Swapping side chains in an antibody Fv against a Terriglobia plasmid stabilization system protein

The target is a plasmid stabilization system protein from Terriglobia: MKIEFLPRAEGDIIRQFRYYLVEQEAPMTAMRFREAVIESVKHLQPHPPIGSLFPGSIPGLRSWPVKGFEMIRIYYFEAPGCLRVVRVLHGKREVRRILKWEE

The starting Fv, numbered sequentially along each chain, is: VH: QVQLQQPGAELVQPGTSVRLSCKASGYTFTTYAMHWVKQRPGQGLEWIGEIFPYVGFANYNEKFKTKATLTVDKSSSTAYMQLSSLTSEDSAVYYCTRDLLFTMILAYWGQGTLVTVSA VL: DIQMTQSPASLSASVGETVTITCRASGNISFWLAWYQQKQGKSPQLLVYNTNNLADGVPSRFSGSESGTQYSLKINSLQPEDFGSYYCQHSGYTPATFGSGTKLELK

Folding the sequences together gives this model.
């Protein structure tokens, strides 16, 4: 199964990483966050339906918490032969706001 | 285009130190980690470590933790690696390389610096 | 640490042949695997990342695949510019480790 990070998901990860690294002055937390994202996507890849369905305008959109950073969730859907990571966001309010803009 | 410029060669004495440079251009230097990789003649590639330029935090392969010191100069967009207590085992080509974002996919490489430690 | 066992160490082939290079990971790295090409006297170049994604500008005669902990790079219809060394690398964990390399030589 092919794994694809959409540009906005990559931007989300960069923003969160820099939040820990720069704004929180917590480089070890930033490193742990990066590893947690890597591990969470590894966990999803063989079993995409384990994530919770997120009802809305994107059919089949699912979410999965980043292990150790559970307020941050990976938002993804499965396409034929591909798992697409759409966003990586803190809190459910962010997702509703952002999905409204992506429509 | 992303470019990583390294000097071609350094000839050094055993027991001394050397500082290798890697000047970056074509992207925002502070956004991405810079990685360093060692290649001995006729041998494979070894990952030495990474540095995050914005704060200067470095994460090392344990094998190289006492051998290499990674630093940056943000004002000149230059990454450095100092190799200490040089021996013939340190004679190699050393590459700086930049990853794609949050994985260790090494997409952009310098031309490498050949370090020769003469006996 | 994850070790990457690459085979063969060397391979001779003619232009137009199809070759396959393999790596085996000592543990579960999922899709976090990359392939690099290194021509003599040059730096490595990224060919494939995330097991089967071609890097920009890489011809479609290159392809990556996986089966369990075994990963393959296939080169269809070899061209003169394809001769050189090839390395696999797991890309998800620190320290990153590389396979020992495969030297692809003109027969």

All structures here are computed, and every effect on binding is a prediction from the modelled interface rather than a measurement.

The first trial, heavy T31W/light F31W, comes out behind in the prediction. Heavy position 31 only grazes target Arg18 with either side chain. Light Phe31 lies against target Ile3, Val41 and Gln45, whereas tryptophan keeps Ile3 and trades the two helix residues for Phe5. The larger ring may fit poorly between strand and helix. The starting design remains the parent.

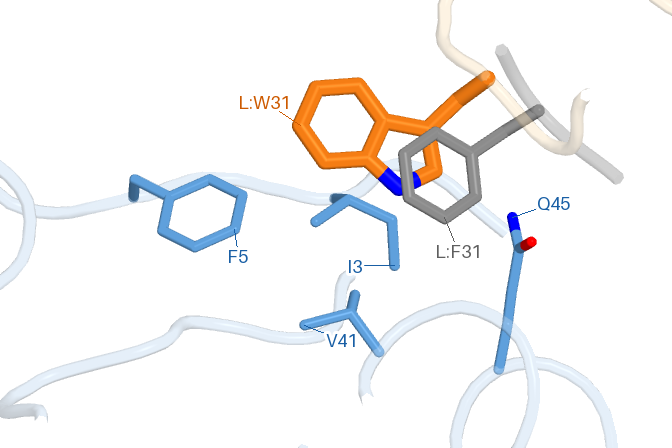
Light F31W with target Ile3, Phe5, Val41 and Gln45; in the close-ups the old side chain is gray, the new one orange and the target blue. Each close-up shows one of several predicted models, with close polar atoms joined by dashes; the text follows the consensus of the predictions, so the two can differ.

Light F31Y/W32Y also falls behind the parent in the prediction. Light Tyr31 hydrogen bonds to the backbone of target Met1 but lets go of Val41. Light Trp32 covers target Phe5, Ile38 and Val41, while tyrosine there reaches only Ile38 and Lys42. A new hydrogen bond is probably poor payment for uncovering that hydrophobic patch.

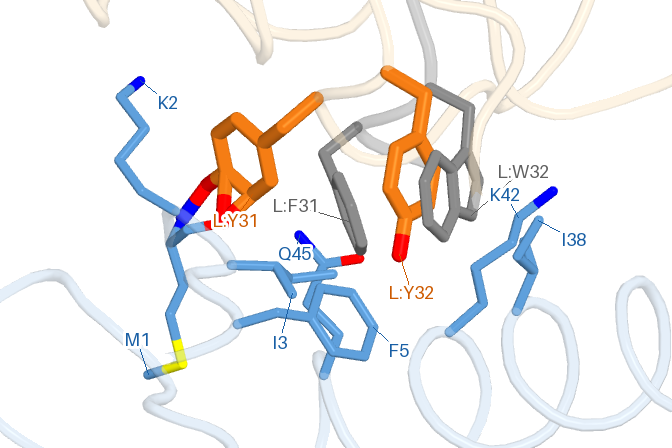
Light W32Y and F31Y with target Met1, Ile3, Phe5, Ile38 and Lys42.

With heavy F52W/F102V, the prediction comes out level, and the parent stays. In CDR-H2, tryptophan keeps the contacts of heavy Phe52 with target Phe17 and Met31 and adds Leu21. In CDR-H3, valine gives up the packing of heavy Phe102 on target Ile13 and Arg34, touching Phe17 instead and bonding to Arg34 through its backbone. The swaps could be individually neutral or could cancel.

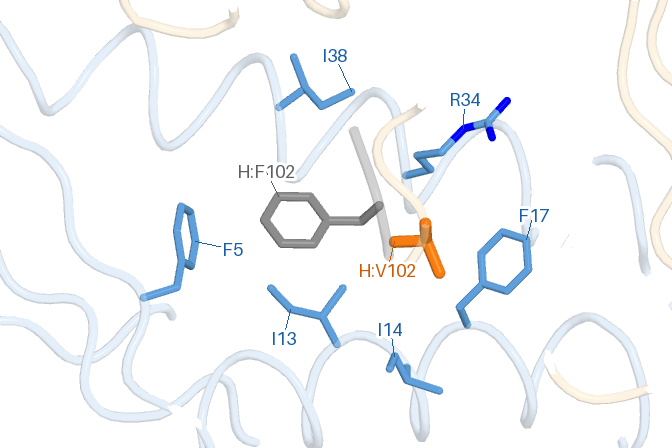
Heavy F102V with target Ile13, Phe17 and Arg34.

Heavy F57A/light N53Y comes out behind in the prediction. Heavy Phe57 spans target Pro27, Met28 and Met31, and alanine retains only the proline. Light Asn53 touches just target Lys2, while tyrosine extends along the strand to Glu4 and hydrogen bonds to the Ile3 backbone. Light Phe31 also picks up target Phe5. The lost cover over two methionines plausibly outweighs these gains.

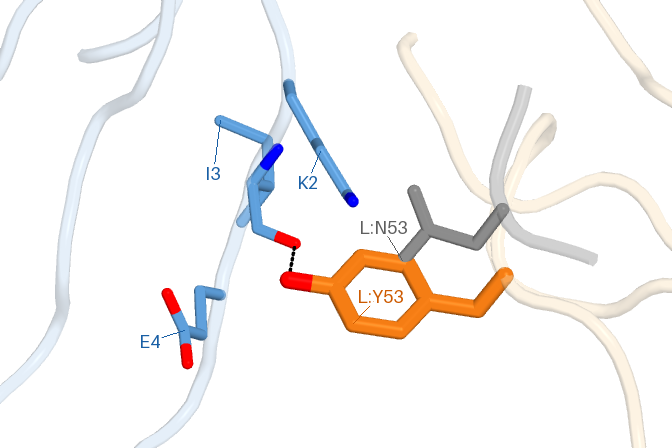
Light N53Y with target Lys2, Ile3 and Glu4.

The prediction puts heavy T31W/light N53W behind as well. Heavy Trp31 now rests on target Ile14, where threonine only brushed Arg18, and light Trp53 exchanges target Lys2 for Ile3. Both look like reasonable hydrophobic pairings, so the contacts do not explain the result.

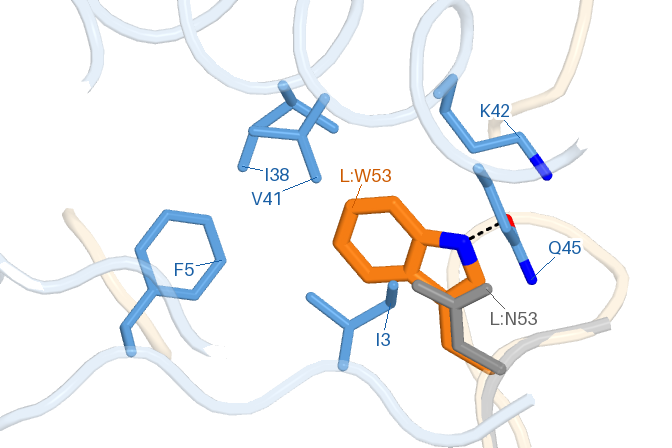
Light N53W, with the old binder laid onto the new pose, near target Ile3, Phe5 and Val41.

Heavy V55T/F102W comes out ahead in the prediction and becomes the parent. Heavy Phe102 reaches target Ile13 and Arg34, and tryptophan keeps both while adding Phe5, Ile14, Val37 and Ile38. Its broad indole appears to fill a hydrophobic groove where the helices meet the strand. Heavy Thr55, similar in shape to valine, holds target Leu21 and adds Val22. The tryptophan is the likelier contributor, though neither swap is tested alone.

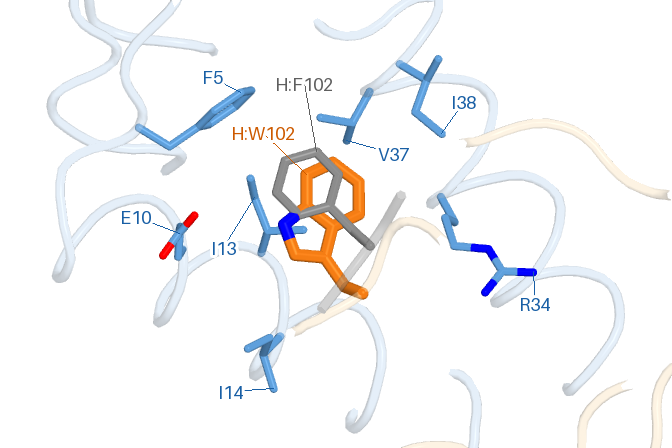
Heavy F102W with target Phe5, Ile13, Ile14, Arg34, Val37 and Ile38.

Heavy F52D/light Y93K lands far behind the new parent in the prediction. The variant cannot be placed reliably, so only the old contacts can guide us. Heavy Phe52 sits on target Phe17, Leu21 and Met31, an unwelcoming surface for a carboxylate. Light Tyr93 lies along target Glu35, Ile38 and Glu39 and hydrogen bonds to Glu39 and Lys42. Lysine might suit the glutamates, but it sacrifices the ring and brings a like charge near Lys42.

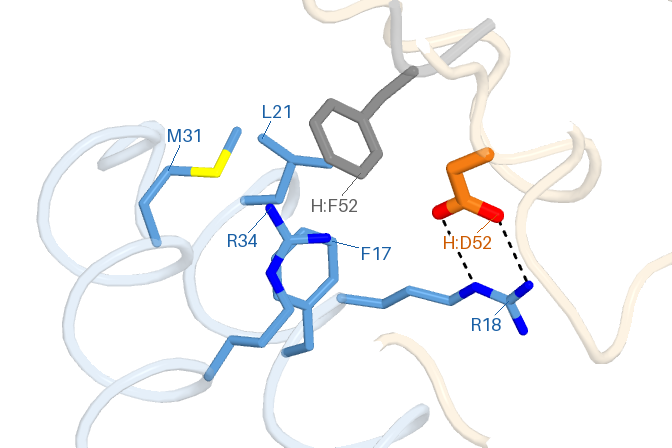
Heavy F52D with target Phe17, Leu21 and Met31.

For light N53F/G92V, the prediction comes out behind. Both positions go from glancing contact to real packing, light Phe53 on target Lys2 and Ile3, and light Val92 on Ile38. Heavy Leu101 gains target Ile14, but heavy Phe57 loses Leu21, heavy Asn59 loses Met31 and heavy Trp102 loses Arg34. Extra bulk on the light side may nudge the heavy chain out of place.

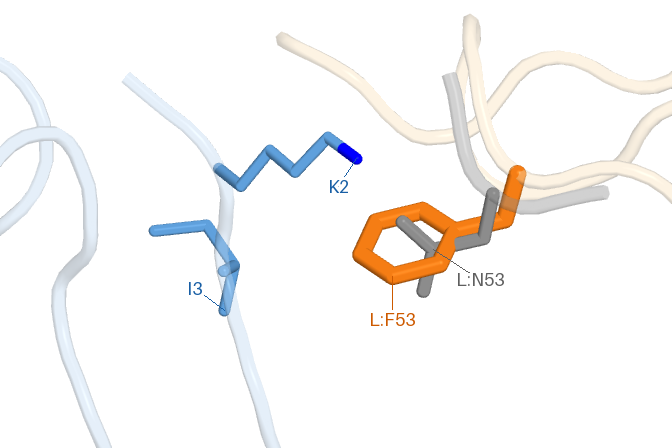
Light N53F with target Lys2 and Ile3.

Heavy W102Y/light S30H comes out far behind in the prediction, with no dependable model of the complex. Tyrosine would cover less of the groove than heavy Trp102 and bring a hydroxyl into it. Histidine may crowd the spot where light Ser30 touches target Lys42 and hydrogen bonds to Gln45. Since phenylalanine and valine were both tolerated at heavy 102, reduced size alone seems an insufficient explanation.

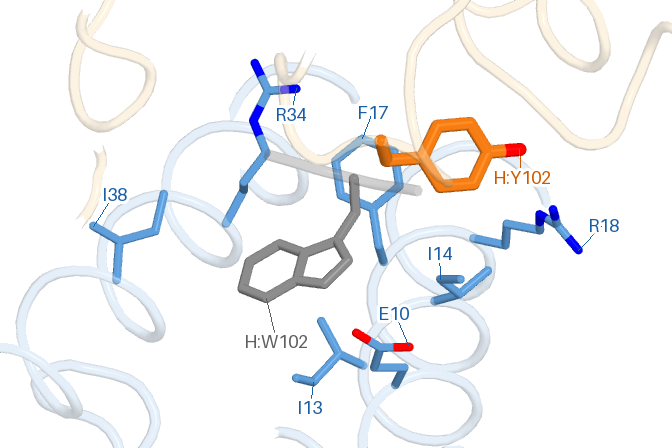
Heavy W102Y, laid onto the parent's pose, with target Ile13, Ile14, Arg34 and Ile38.

Next, heavy F57L/L101K finishes behind in the prediction. Heavy Lys101 keeps leucine's contact with target Glu10 and adds a salt bridge to it. Heavy Leu57 holds target Leu21 and Pro27 but, like alanine earlier, misses Met31. That repeated loss suggests the ring's reach matters, and an exposed salt bridge often returns little because it competes with water.

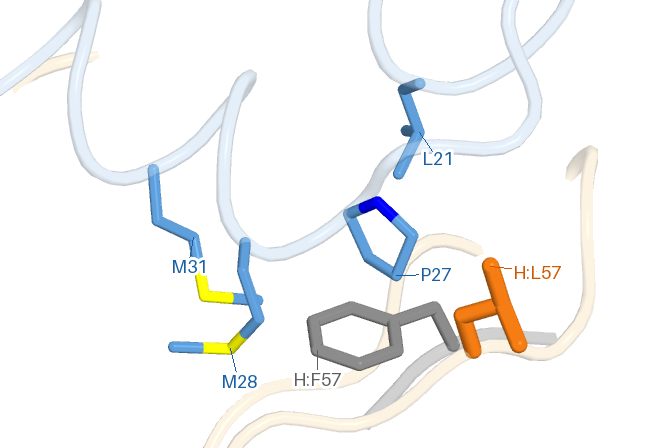
Heavy F57L with target Leu21, Pro27, Met28 and Met31.

Heavy D99G/light F31I comes out ahead in the prediction and takes over as the parent. Light Ile31 keeps target Ile3 and Val41 and touches Gln45 in place of Phe5. Heavy 99 has no lasting target contact as aspartate or glycine, yet nearby heavy Leu101 gains target Phe17, Arg18 and a hydrogen bond from its own backbone to Arg34. Glycine may let CDR-H3 settle differently, though the credit cannot be divided. Meanwhile heavy Asn59 loses target Met31, heavy Trp102 loses Arg34, and light Tyr93 stops packing on Glu39.

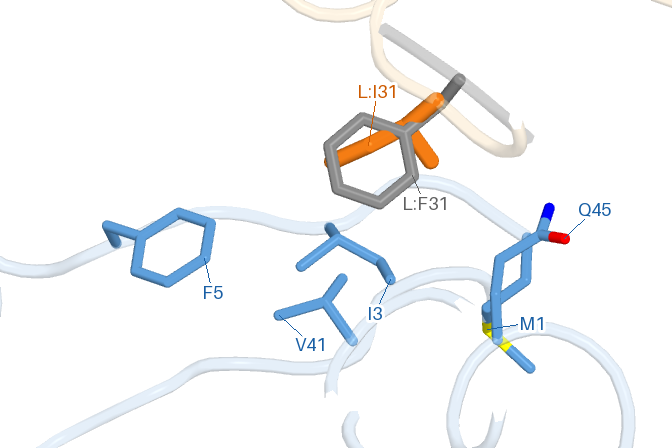
Light F31I with target Ile3, Phe5, Val41 and Gln45.

Heavy E50W/light I31L drops far behind in the prediction. Tryptophan replaces the salt bridge between heavy Glu50 and target Arg34 with packing on Met31. Heavy Leu101 loses its bond to that arginine, which heavy Trp102 and Met104 now contact instead. Light Leu31 keeps only target Ile3, and although light Ser30 bonds to Gln45, light Trp32 loses a hydrogen bond to the Ile38 backbone. Both the missing charge and the altered branching could contribute.

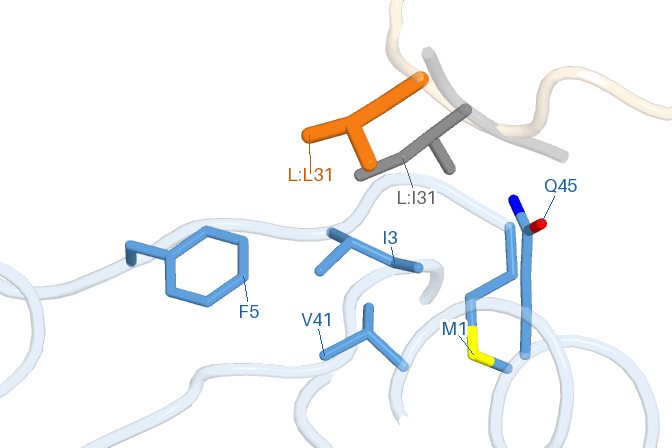
Light I31L with target Ile3, Val41 and Gln45.

Heavy T31E/L100F comes out even with the parent in the prediction and is not carried forward. Heavy Glu31 turns a faint contact with target Arg18 into a hydrogen bond, but through its backbone, with no salt bridge. Heavy Leu100 scarcely meets target Glu10, and phenylalanine finds no consistent partner. Light Ser30 gains a bond to target Gln45. Both swapped side chains seem too peripheral to matter much.

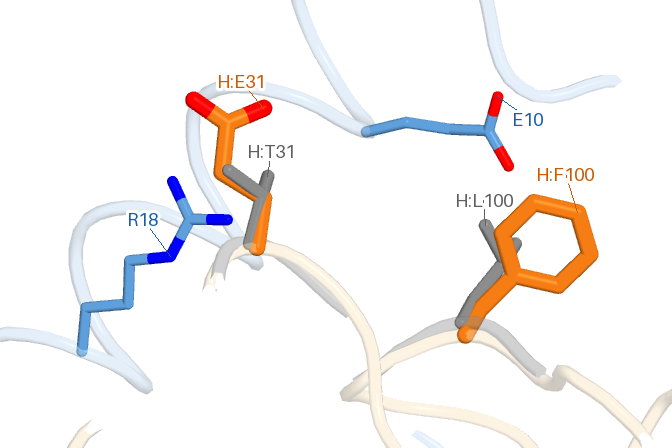
Heavy T31E and L100F with target Glu10 and Arg18.

The prediction leaves heavy E50Y/light N50V far behind, without a trustworthy pose. Light Asn50 only skims target Phe5, whereas tyrosine at heavy 50 removes the charged partner of target Arg34. Two aromatic replacements of heavy Glu50 have now accompanied large setbacks, which points to the salt bridge, though each came with another swap.

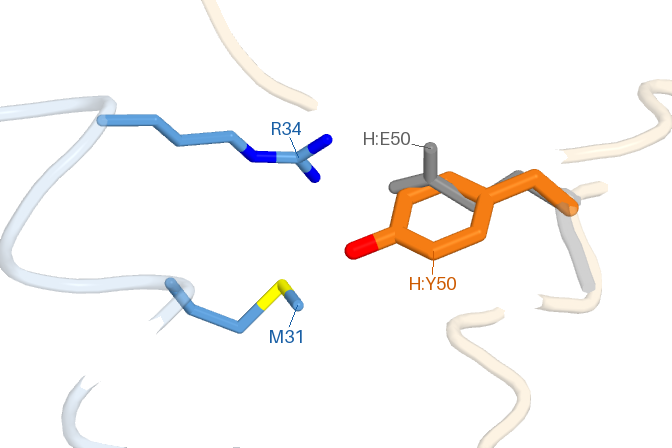
Heavy E50Y, laid onto the parent's pose, with target Met31 and Arg34.

Heavy T103Y/light G92T comes out behind in the prediction. Both original residues sit at the fringe of target Ile38; light Thr92 gets no more purchase, and heavy Tyr103 has no stable contact. Heavy Leu101 returns to target Glu10, surrendering Phe17, Arg18 and its bond to Arg34, while heavy Trp102 regains Arg34 and light Tyr93 packs on Glu39 again. This largely reverses the rearrangement seen with heavy D99G/light F31I, hinting that the rearrangement was useful.

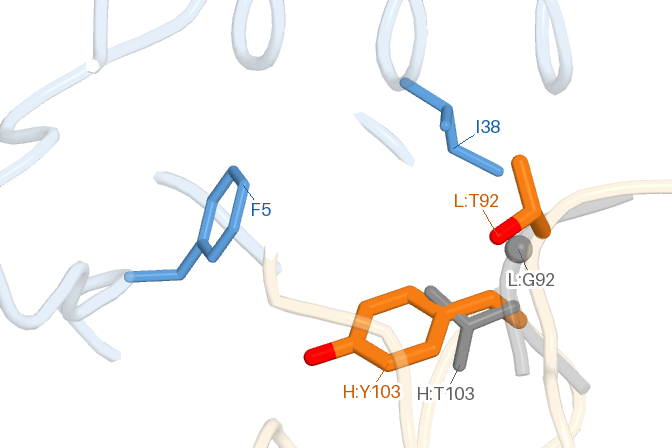
Light G92T and heavy T103Y with target Phe5 and Ile38.

Heavy F57Q/light I31H comes out far behind in the prediction, and no convincing complex emerges. Heavy Phe57 covers target Pro27 and Met31, and light Ile31 fits against Ile3, Val41 and Gln45. Making both polar presumably weakens the hydrophobic packing at two separate edges of the interface.

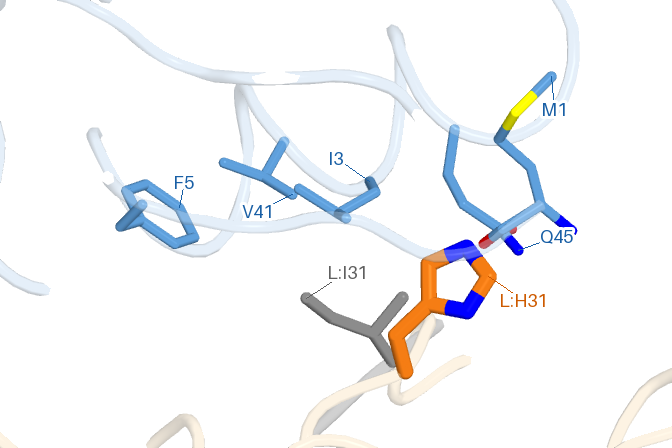
Light I31H, laid onto the parent's pose, with target Ile3, Val41 and Gln45.

The best design carries heavy V55T/D99G/F102W and light F31I. It comes out far ahead of the start in the prediction, with a confidently modelled interface, and its sequence is: VH: QVQLQQPGAELVQPGTSVRLSCKASGYTFTTYAMHWVKQRPGQGLEWIGEIFPYTGFANYNEKFKTKATLTVDKSSSTAYMQLSSLTSEDSAVYYCTRGLLWTMILAYWGQGTLVTVSA VL: DIQMTQSPASLSASVGETVTITCRASGNISIWLAWYQQKQGKSPQLLVYNTNNLADGVPSRFSGSESGTQYSLKINSLQPEDFGSYYCQHSGYTPATFGSGTKLELK

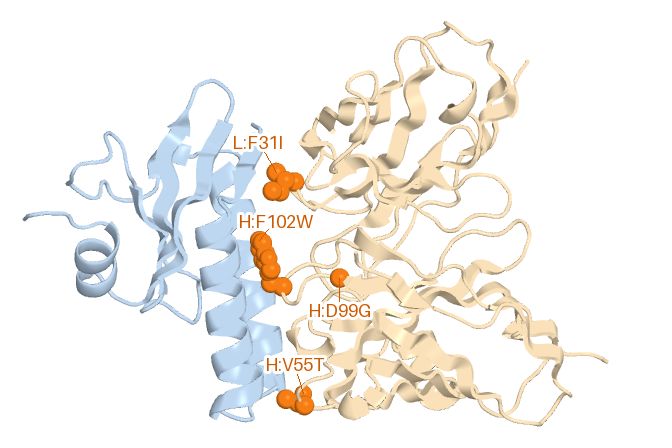
The whole final complex, with the target pale blue, the binder pale orange and the side chains that differ from the start as orange spheres.

For this target, the predictions favor close hydrophobic packing around a few polar anchors. At the center they favor tryptophan at heavy 102, against target Phe5, Ile13, Ile14, Val37 and Ile38, with leucine at heavy 101 and glycine at heavy 99. Aromatic rings at heavy 52, 54 and 57, with a compact threonine at heavy 55, cover target Phe17, Leu21, Val22, Pro27 and Met31. Light Ile31 and Trp32 suit the patch formed by target Ile3, Phe5, Ile38 and Val41. The polar anchors to keep are heavy Glu50 with target Arg34, light Tyr93 with Glu39, and the light Asn28 backbone with Lys42.

The predictions disfavor charged or strongly polar side chains on the hydrophobic patches, a smaller residue at heavy 57, an aromatic at heavy 50, and added bulk at light 53 or 92, even where it creates contacts. Because every trial pairs two swaps, each preference for a single position remains an inference.